Variants of a minibinder against an Impact N-terminal domain-containing protein

Our target was an Impact N-terminal domain-containing protein from Bacteria candidate phyla.

Target sequence, possibly one domain of the protein: MEKLTYTTVDTPFQFEIPKIKGSRFITSVFPIDSKDHVPEYLSQIQKQYFGATHHCYAWRAGVRIQEDLFGGWNIVALAEKVNDDGEPSNTAGKPILNVLKGDQIFGILAVVTRYFGGTLLGVGGLIQAYTLAIKSTLTQAPLLQKEITKKLMIHYRYEEVSRVQHLFAKYQAIPYYEEYGDSITQGVEVNYSFFQNLTKDLTSGRIDYEEVL

Starting binder sequence: MSPLFRILDKEGYIVAFAEMLKNDRATFVNFHEDYTVEIPFEEVKEFARARDYRLIKGYPGNRYEEVQ

The predicted pose of the binder on its target:
């Protein structure tokens, strides 16, 4: 049984392609867990690249598994957004997002900053320039795989410790919370691929649990 | 993965690029004349030779040998 993962970046990264018709295109990518950090990164970019004509962007935040009608599944983003920041509609943000989707990259904010070089690019040229900028940057960026996980809260008796710990080892479940009272409450994180087997074994052992959303 | 070739002028600016397709054809993007067409890769090479542009395999930032 293989662990389920998705592609992302873990650190900020920046890259500038050679000029196109005098315009500069500088791409910045940032890891994000949610849309909440996006305004802070955009403010940072606007400050770092003061005087730029446009800061166009796309982001994909969060991952979930979407099952299809035929028993297959795929990874989808929980939320996505684009912004053209004064470029003609769909000439910048959408091209950026399309590259992220085509390469199946998640948990990322991508910003392409343009300094206008005095010569206009047509609509097709803009689409191609923004596409080239983000594609080029992603070939250089430190991409990595992150696990897709689910969280469980498990409630068990002290007599059940050996059995429960055996199941955590079997399914590589990682504790993130522990509370010891009359009984034990323990939060664990488990790879999505192992989730159903873990919960089946917990149910077979009559061990109470609940999924943490 | 489709190989990409960038085309640079003497100043190092990107003037065009090509993405390879099947049967030695490519999608050719010309920024200076603002068009995109599908043509044989031989025509991409001739475009660069005729204008004394550099034709280089790979995305910007990658180290590749220059196409003759």
């Amino acid at each position: 049984m293989e662990k389920l993962t998705y592609t992302t970046v873990d650190t900020p990264f920046q890259f500038e392609i050679p000029k196109i018709k005098g315009s500069r295109f500088i791409t910045s990518v940032f890891p994000i867990d949610s849309k909440d950090h996006v305004p802070e990164y955009l403010s940072q970019i606007q400050k770092q690249y003061f005087g730029a004509t446009h800061h166009c962007y796309a982001w994909r935040a969060g991952v979930r598994i979407q099952e299809d009608l035929f028993g297959g599944w795929n990874i989808v983003a929980l939320a996505e957004k684009v912004n053209d920041d004064g470029e003609p509609s769909n000439t910048a943000g959408k091209p950026i997002l399309n590259v992220l989707k085509g390469d199946q990259i998640f948990g990322i904010l991508a910003v392409v900053t343009r300094y206008f070089g005095g010569t206009l690019l047509g609509v097709g040229g803009l689409i191609q320039a923004y596409t080239l900028a983000i594609k080029s940057t992603l070939t250089q960026a430190p991409l990595l795989q992150k696990e897709i996980t689910k969280k469980l809260m498990i409630h068990y008796r002290y007599e059940e410790v050996s059995r429960v710990q055996h199941l955590f080892a079997k399914y590589q479940a990682i504790p993130y919370y522990e509370e010891y009272g009359d009984s034990i409450t323990q939060g664990v994180e488990v790879n999505y691929s192992f989730f159903q087997n873990l919960t089946k074994d917990l149910t077979s052992g009559r061990i109470d649990y609940e999924e943490v959303l | 993965m489709s190989p990409l070739f960038r085309i640079l002028d003497k100043e190092g600016y990107i003037v065009a690029f090509a993405e390879m397709l099947k049967n030695d054809r490519a999608t050719f993007v010309n920024f200076h004349e603002d068009y995109t067409v599908e043509i044989p890769f031989e025509e991409v090479k001739e475009f660069a030779r005729a204008r004394d542009y550099r034709l280089i395999k790979g995305y910007p930032g990658n180290r590749y040998e220059e196409v003759q």

Every structure and outcome here was predicted by computation, and although plausible, none was checked by experiment.

Mutant 1. After H32E, the predicted affinity for the target was about the same as that of the starting design. The binder's His32 sat in a loop and only grazed the target's Lys21, as did the glutamate that replaced it. Elsewhere, binder Asp34 gained a hydrogen bond to the backbone of target Gly125, while the binder's Ile14 and Phe17 lost their packing against the target's Ile20 and Gln128, respectively. Those shifts may have cancelled out. The starting design stayed in place.

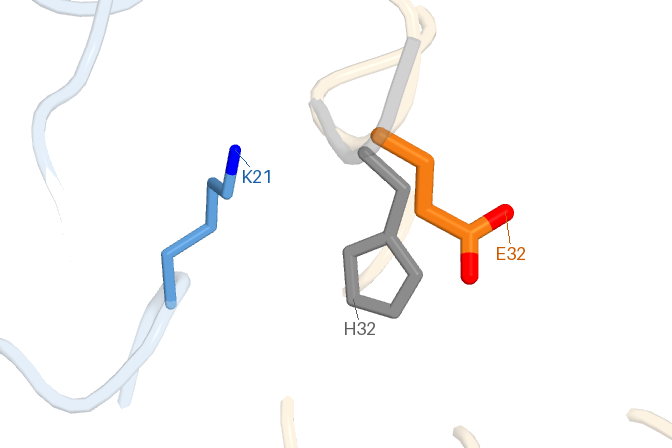
H32E is shown beside target Lys21, with the old side chain in gray, the new one in orange and the target residue in blue. Only one of the repeated predictions is pictured each time, with dashes for its possible hydrogen bonds; the text follows the consensus of the predictions, so the two can differ.

Mutant 2. The binding prediction for F31Q was a large loss. From its loop, the binder's Phe31 had rested against the target's Ile20 and the helix residues Gly125, Gln128 and Ala129. With glutamine there, the binder could not be placed reliably on the target, so we had no new contacts to inspect. A flexible, polar amide was probably a poor substitute for a broad ring on this largely nonpolar patch. Phenylalanine stayed.

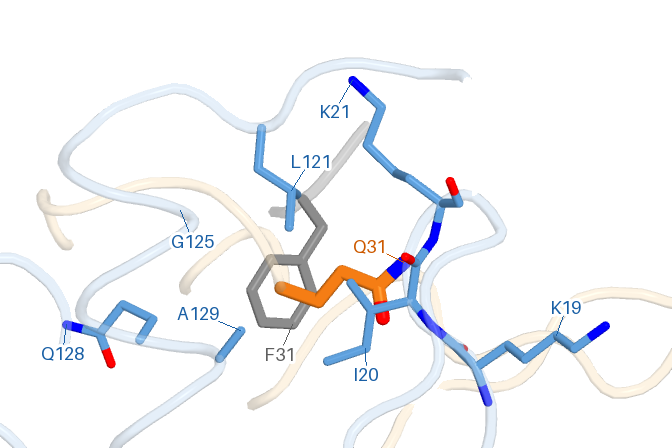
F31Q is overlaid on the earlier design's pose, among target residues including Ile20, Gly125, Gln128 and Ala129.

Mutant 3. The G58L variant was predicted to bind more strongly than the best design so far. Gly58, in the binder's fifth strand, had made no consistent contact, whereas leucine reached Ser136 on a target helix. Other contacts appeared too: binder Met1 met target Thr139, binder Arg6 met target Pro18, and binder Tyr59 formed a backbone hydrogen bond to target Gln140. Adding a side chain plausibly filled a gap and settled the surrounding interface, and leucine also tends to suit a strand better than glycine does. G58L was carried forward.

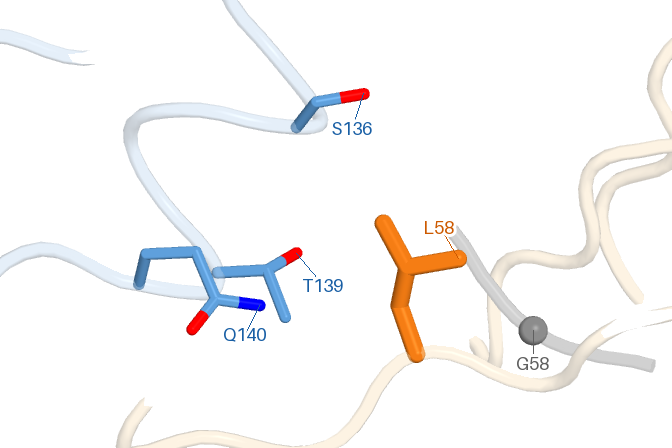
G58L is shown with target Ser136, Thr139 and Gln140.

Mutant 4. After F17V, the predicted affinity was far lower than that of the G58L design. Phe17, in the binder's second strand, had lain against the target's Gln128 and Leu132, and the valine mutant gave no trustworthy bound arrangement. Valine is hydrophobic and comfortable in strands, so the likely problem was reach: it was too short to cover the helix surface as the ring had. The change was dropped.

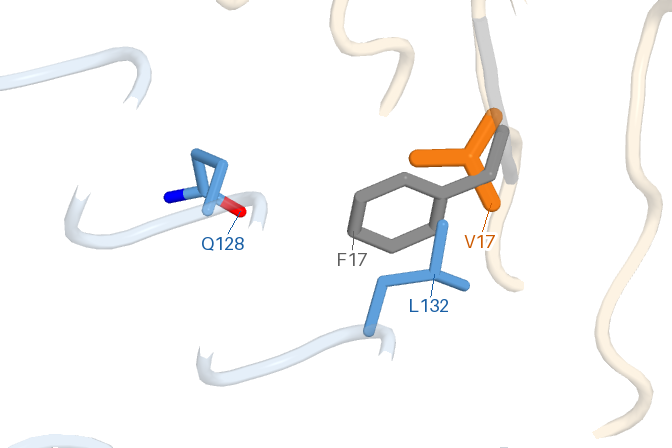
F17V is shown with target Gln128 and Leu132.

Mutant 5. For R63P, the computed result was a loss of binding. Arg63, in the binder's sixth strand, had no lasting contact with the target. Proline did pack against target Gln140, and binder Pro60 picked up target Thr139. But binder Asn62 lost its backbone hydrogen bond to target Gln140, and binder Arg6 came away from target Pro18. Proline restricts the backbone and lacks an amide hydrogen, so it may have distorted this stretch at a cost that the new packing could not repay. Arginine was retained.

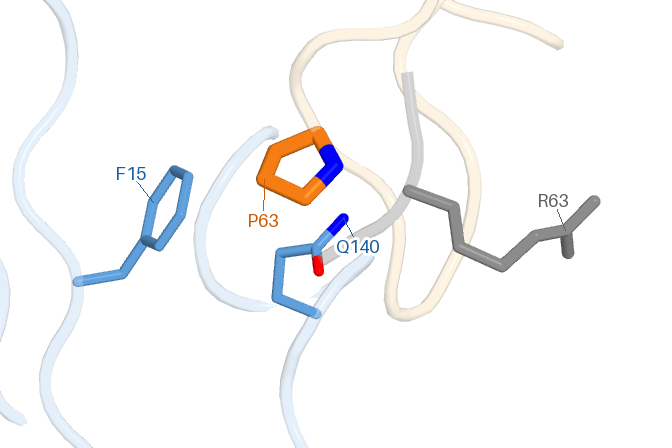
R63P is shown with target Phe15 and Gln140, with the old binder overlaid on the new pose.

Mutant 6. The H32E variant, this time built on the G58L design, was predicted to bind more strongly than the best design so far. Binder position 32 still only brushed target Lys21, but its neighbor Phe31 gained a backbone hydrogen bond to that lysine. A negative charge near the lysine may have helped the loop settle. The same change had made no clear difference in the starting design, so its value apparently depended on the rest of the binder. H32E joined G58L.

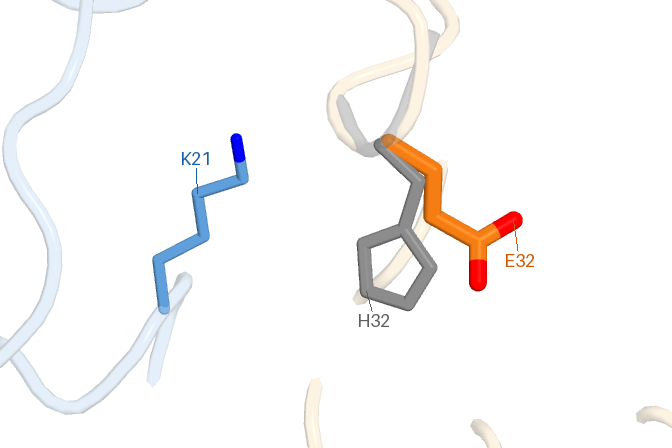
H32E is shown next to target Lys21.

Mutant 7. With F31L, the modelled affinity was lower. The binder's Phe31 had covered the target's Ile20, Gly125, Gln128 and Ala129 and made a backbone hydrogen bond to target Lys21. Leucine kept only the contact with Ile20, and a new contact between binder Tyr13 and target Gly22 did not make up the difference. The setback was milder than with glutamine, which suggested that hydrophobic character helped here, but that spanning the target's loop and helix took the larger ring. Leucine was not kept.

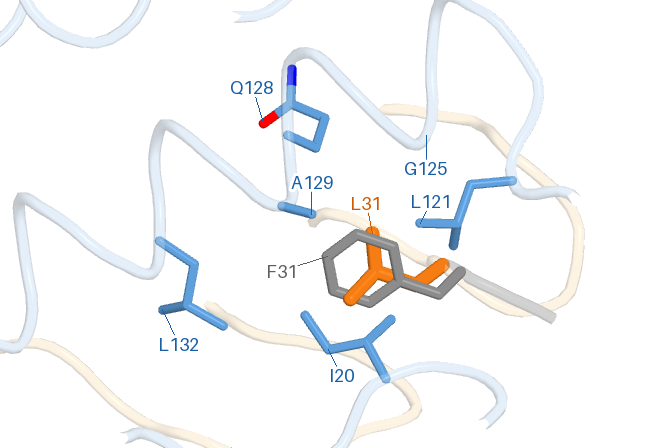
F31L is shown with target Ile20, Leu121, Gly125, Gln128, Ala129 and Leu132.

Mutant 8. The prediction for D34Y was a severe loss of binding. Asp34, in the binder's fourth strand, had formed a hydrogen bond to the backbone of target Gly125. With tyrosine, no dependable model of the complex emerged. A small carboxylate is well suited to backbone amides near the start of a helix, and a bulky ring probably both removed that bond and crowded the site. Aspartate stayed.

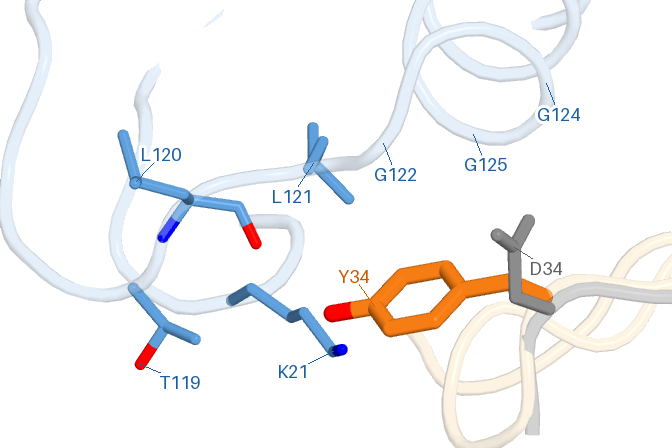
D34Y is overlaid on the earlier design's pose, near target residues including Lys21, Leu121, Gly124 and Gly125.

Mutant 9. The R6W variant was expected to bind more tightly than the best design so far. Arg6, in the binder's first strand, had leaned on target Pro18 alone. Tryptophan kept that contact, extended across the target's Phe15, Ile17, Leu132 and Ser136, and made a hydrogen bond to that serine. The indole seemed to suit both aspects of this site, offering a wide face to the nonpolar residues and a ring NH that could pair with the serine. R6W was carried forward with G58L and H32E.

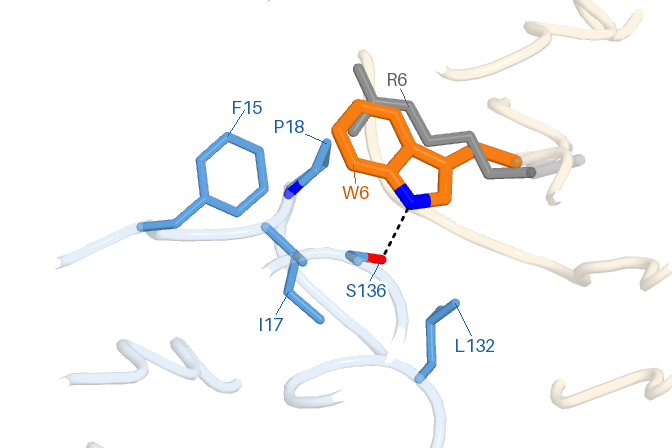
R6W is shown with target Phe15, Ile17, Pro18, Leu132 and Ser136.

Mutant 10. After G12M, the predicted affinity was essentially unchanged. The binder's Gly12 lay in a loop, in marginal contact with target Pro18, and methionine engaged it no further. Extra hydrophobic bulk apparently offered little without a surface to settle against. The change was left out.

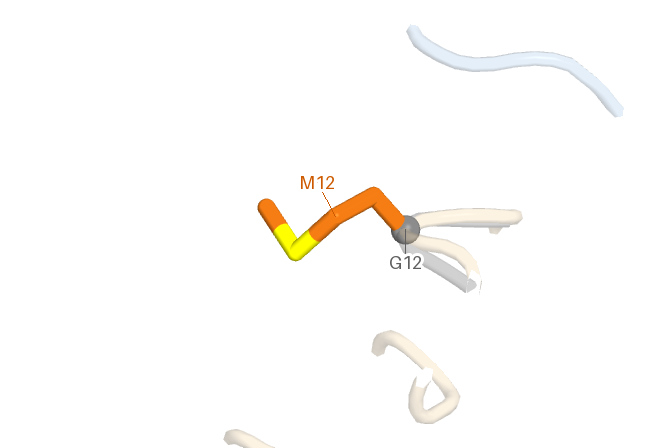
G12M is shown with no target residue near enough to be drawn.

Mutant 11. For R63H, the prediction was no real change in binding. In this design the binder's Arg63 just skimmed target Gln140, and histidine did likewise. That tolerance suggested that the earlier loss with proline had more to do with backbone geometry than with removing arginine. The best design so far stood.

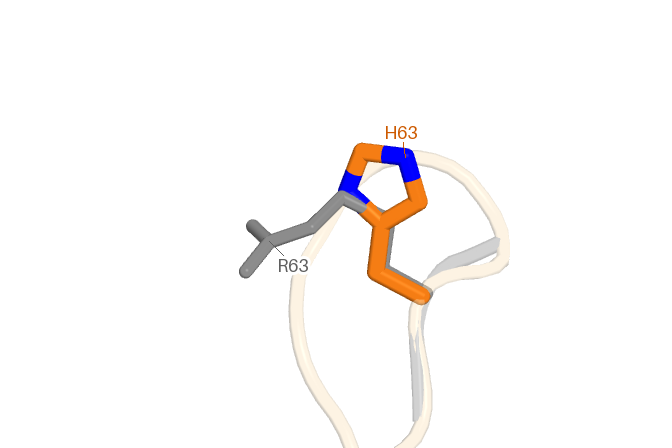
R63H is shown without target residues, as none lay close enough.

Mutant 12. The V29H variant was computed to bind about as strongly as the best design so far. Val29, in the binder's third strand, rested against target Gln128, and histidine preserved that contact without adding another. This position seemed able to accept either a small nonpolar side chain or a more polar ring. Valine remained.

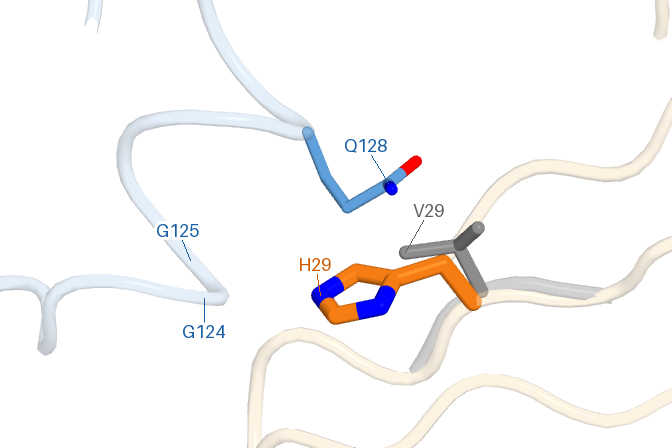
V29H is shown with target Gly124, Gly125 and Gln128.

Mutant 13. Following G61N, the modelled affinity stayed about the same. In this binder loop, glycine and asparagine each made only glancing contact with target Gln140. The new amide could in principle have formed a hydrogen bond, but none to the target appeared. The change was not adopted.

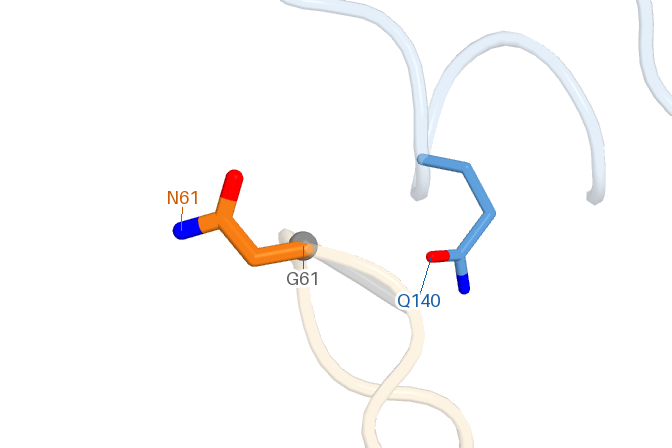
G61N is shown with target Gln140.

Mutant 14. The computed verdict on E19R was no appreciable change in binding. Glu19, in the binder's second strand, had packed against target Lys135 and formed a salt bridge with it. Arginine kept the packing but put two positive charges close together. We might have expected a penalty, and the contacts did not explain its absence, although water may have screened the charges. Glutamate was retained.

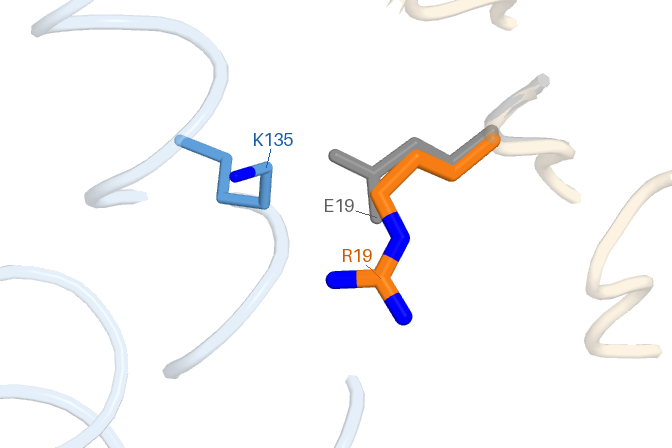
E19R is shown with target Lys135.

Mutant 15. The T36S variant was predicted to bind about as well as the best design so far. Thr36, in the binder's fourth strand, scarcely reached target Gln128, and the same held for serine. The missing methyl group had presumably contributed little to the interface. Threonine stayed.

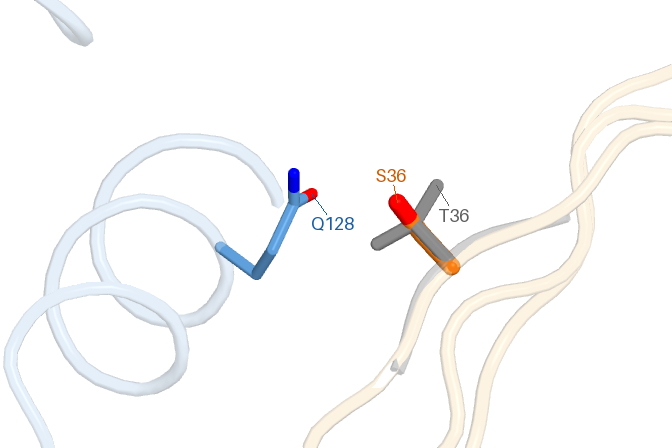
T36S is shown with target Gln128.

The best design overall was mutant 9, which combined R6W, H32E and G58L. Its predicted binding was far better than that of the starting design, and its interface was modelled with confidence.

Final binder sequence: MSPLFWILDKEGYIVAFAEMLKNDRATFVNFEEDYTVEIPFEEVKEFARARDYRLIKLYPGNRYEEVQ

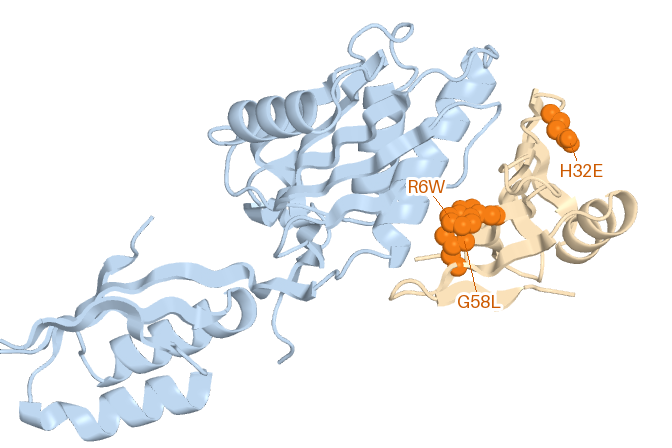
The whole final complex is shown with the target in pale blue, the binder in pale orange and the side chains that differ from the start as orange spheres.

So what did this target want from a binder? The predictions favored large aromatic side chains over the surface formed by its loop around Pro18 and Ile20 and its helix around Leu132. That meant tryptophan at binder position 6, with its hydrogen bond to target Ser136, and phenylalanine at binder positions 17 and 31. The binder's Leu4 and Ile14 added nonpolar packing, and Ile14 paired its backbone with target Lys19, though neither position was varied.

Around that core, the predictions favored leucine at binder position 58, aspartate at 34 for the backbone of target Gly125 and, with that leucine present, glutamate at 32. Binder positions 12, 19, 29, 36 and 61 tolerated the single substitutions tried, even a charge reversal, but gained nothing from them. The changes the predictions advised against were shrinking either phenylalanine, making binder position 31 polar, putting a bulky ring at 34 and placing proline in the strand at 63.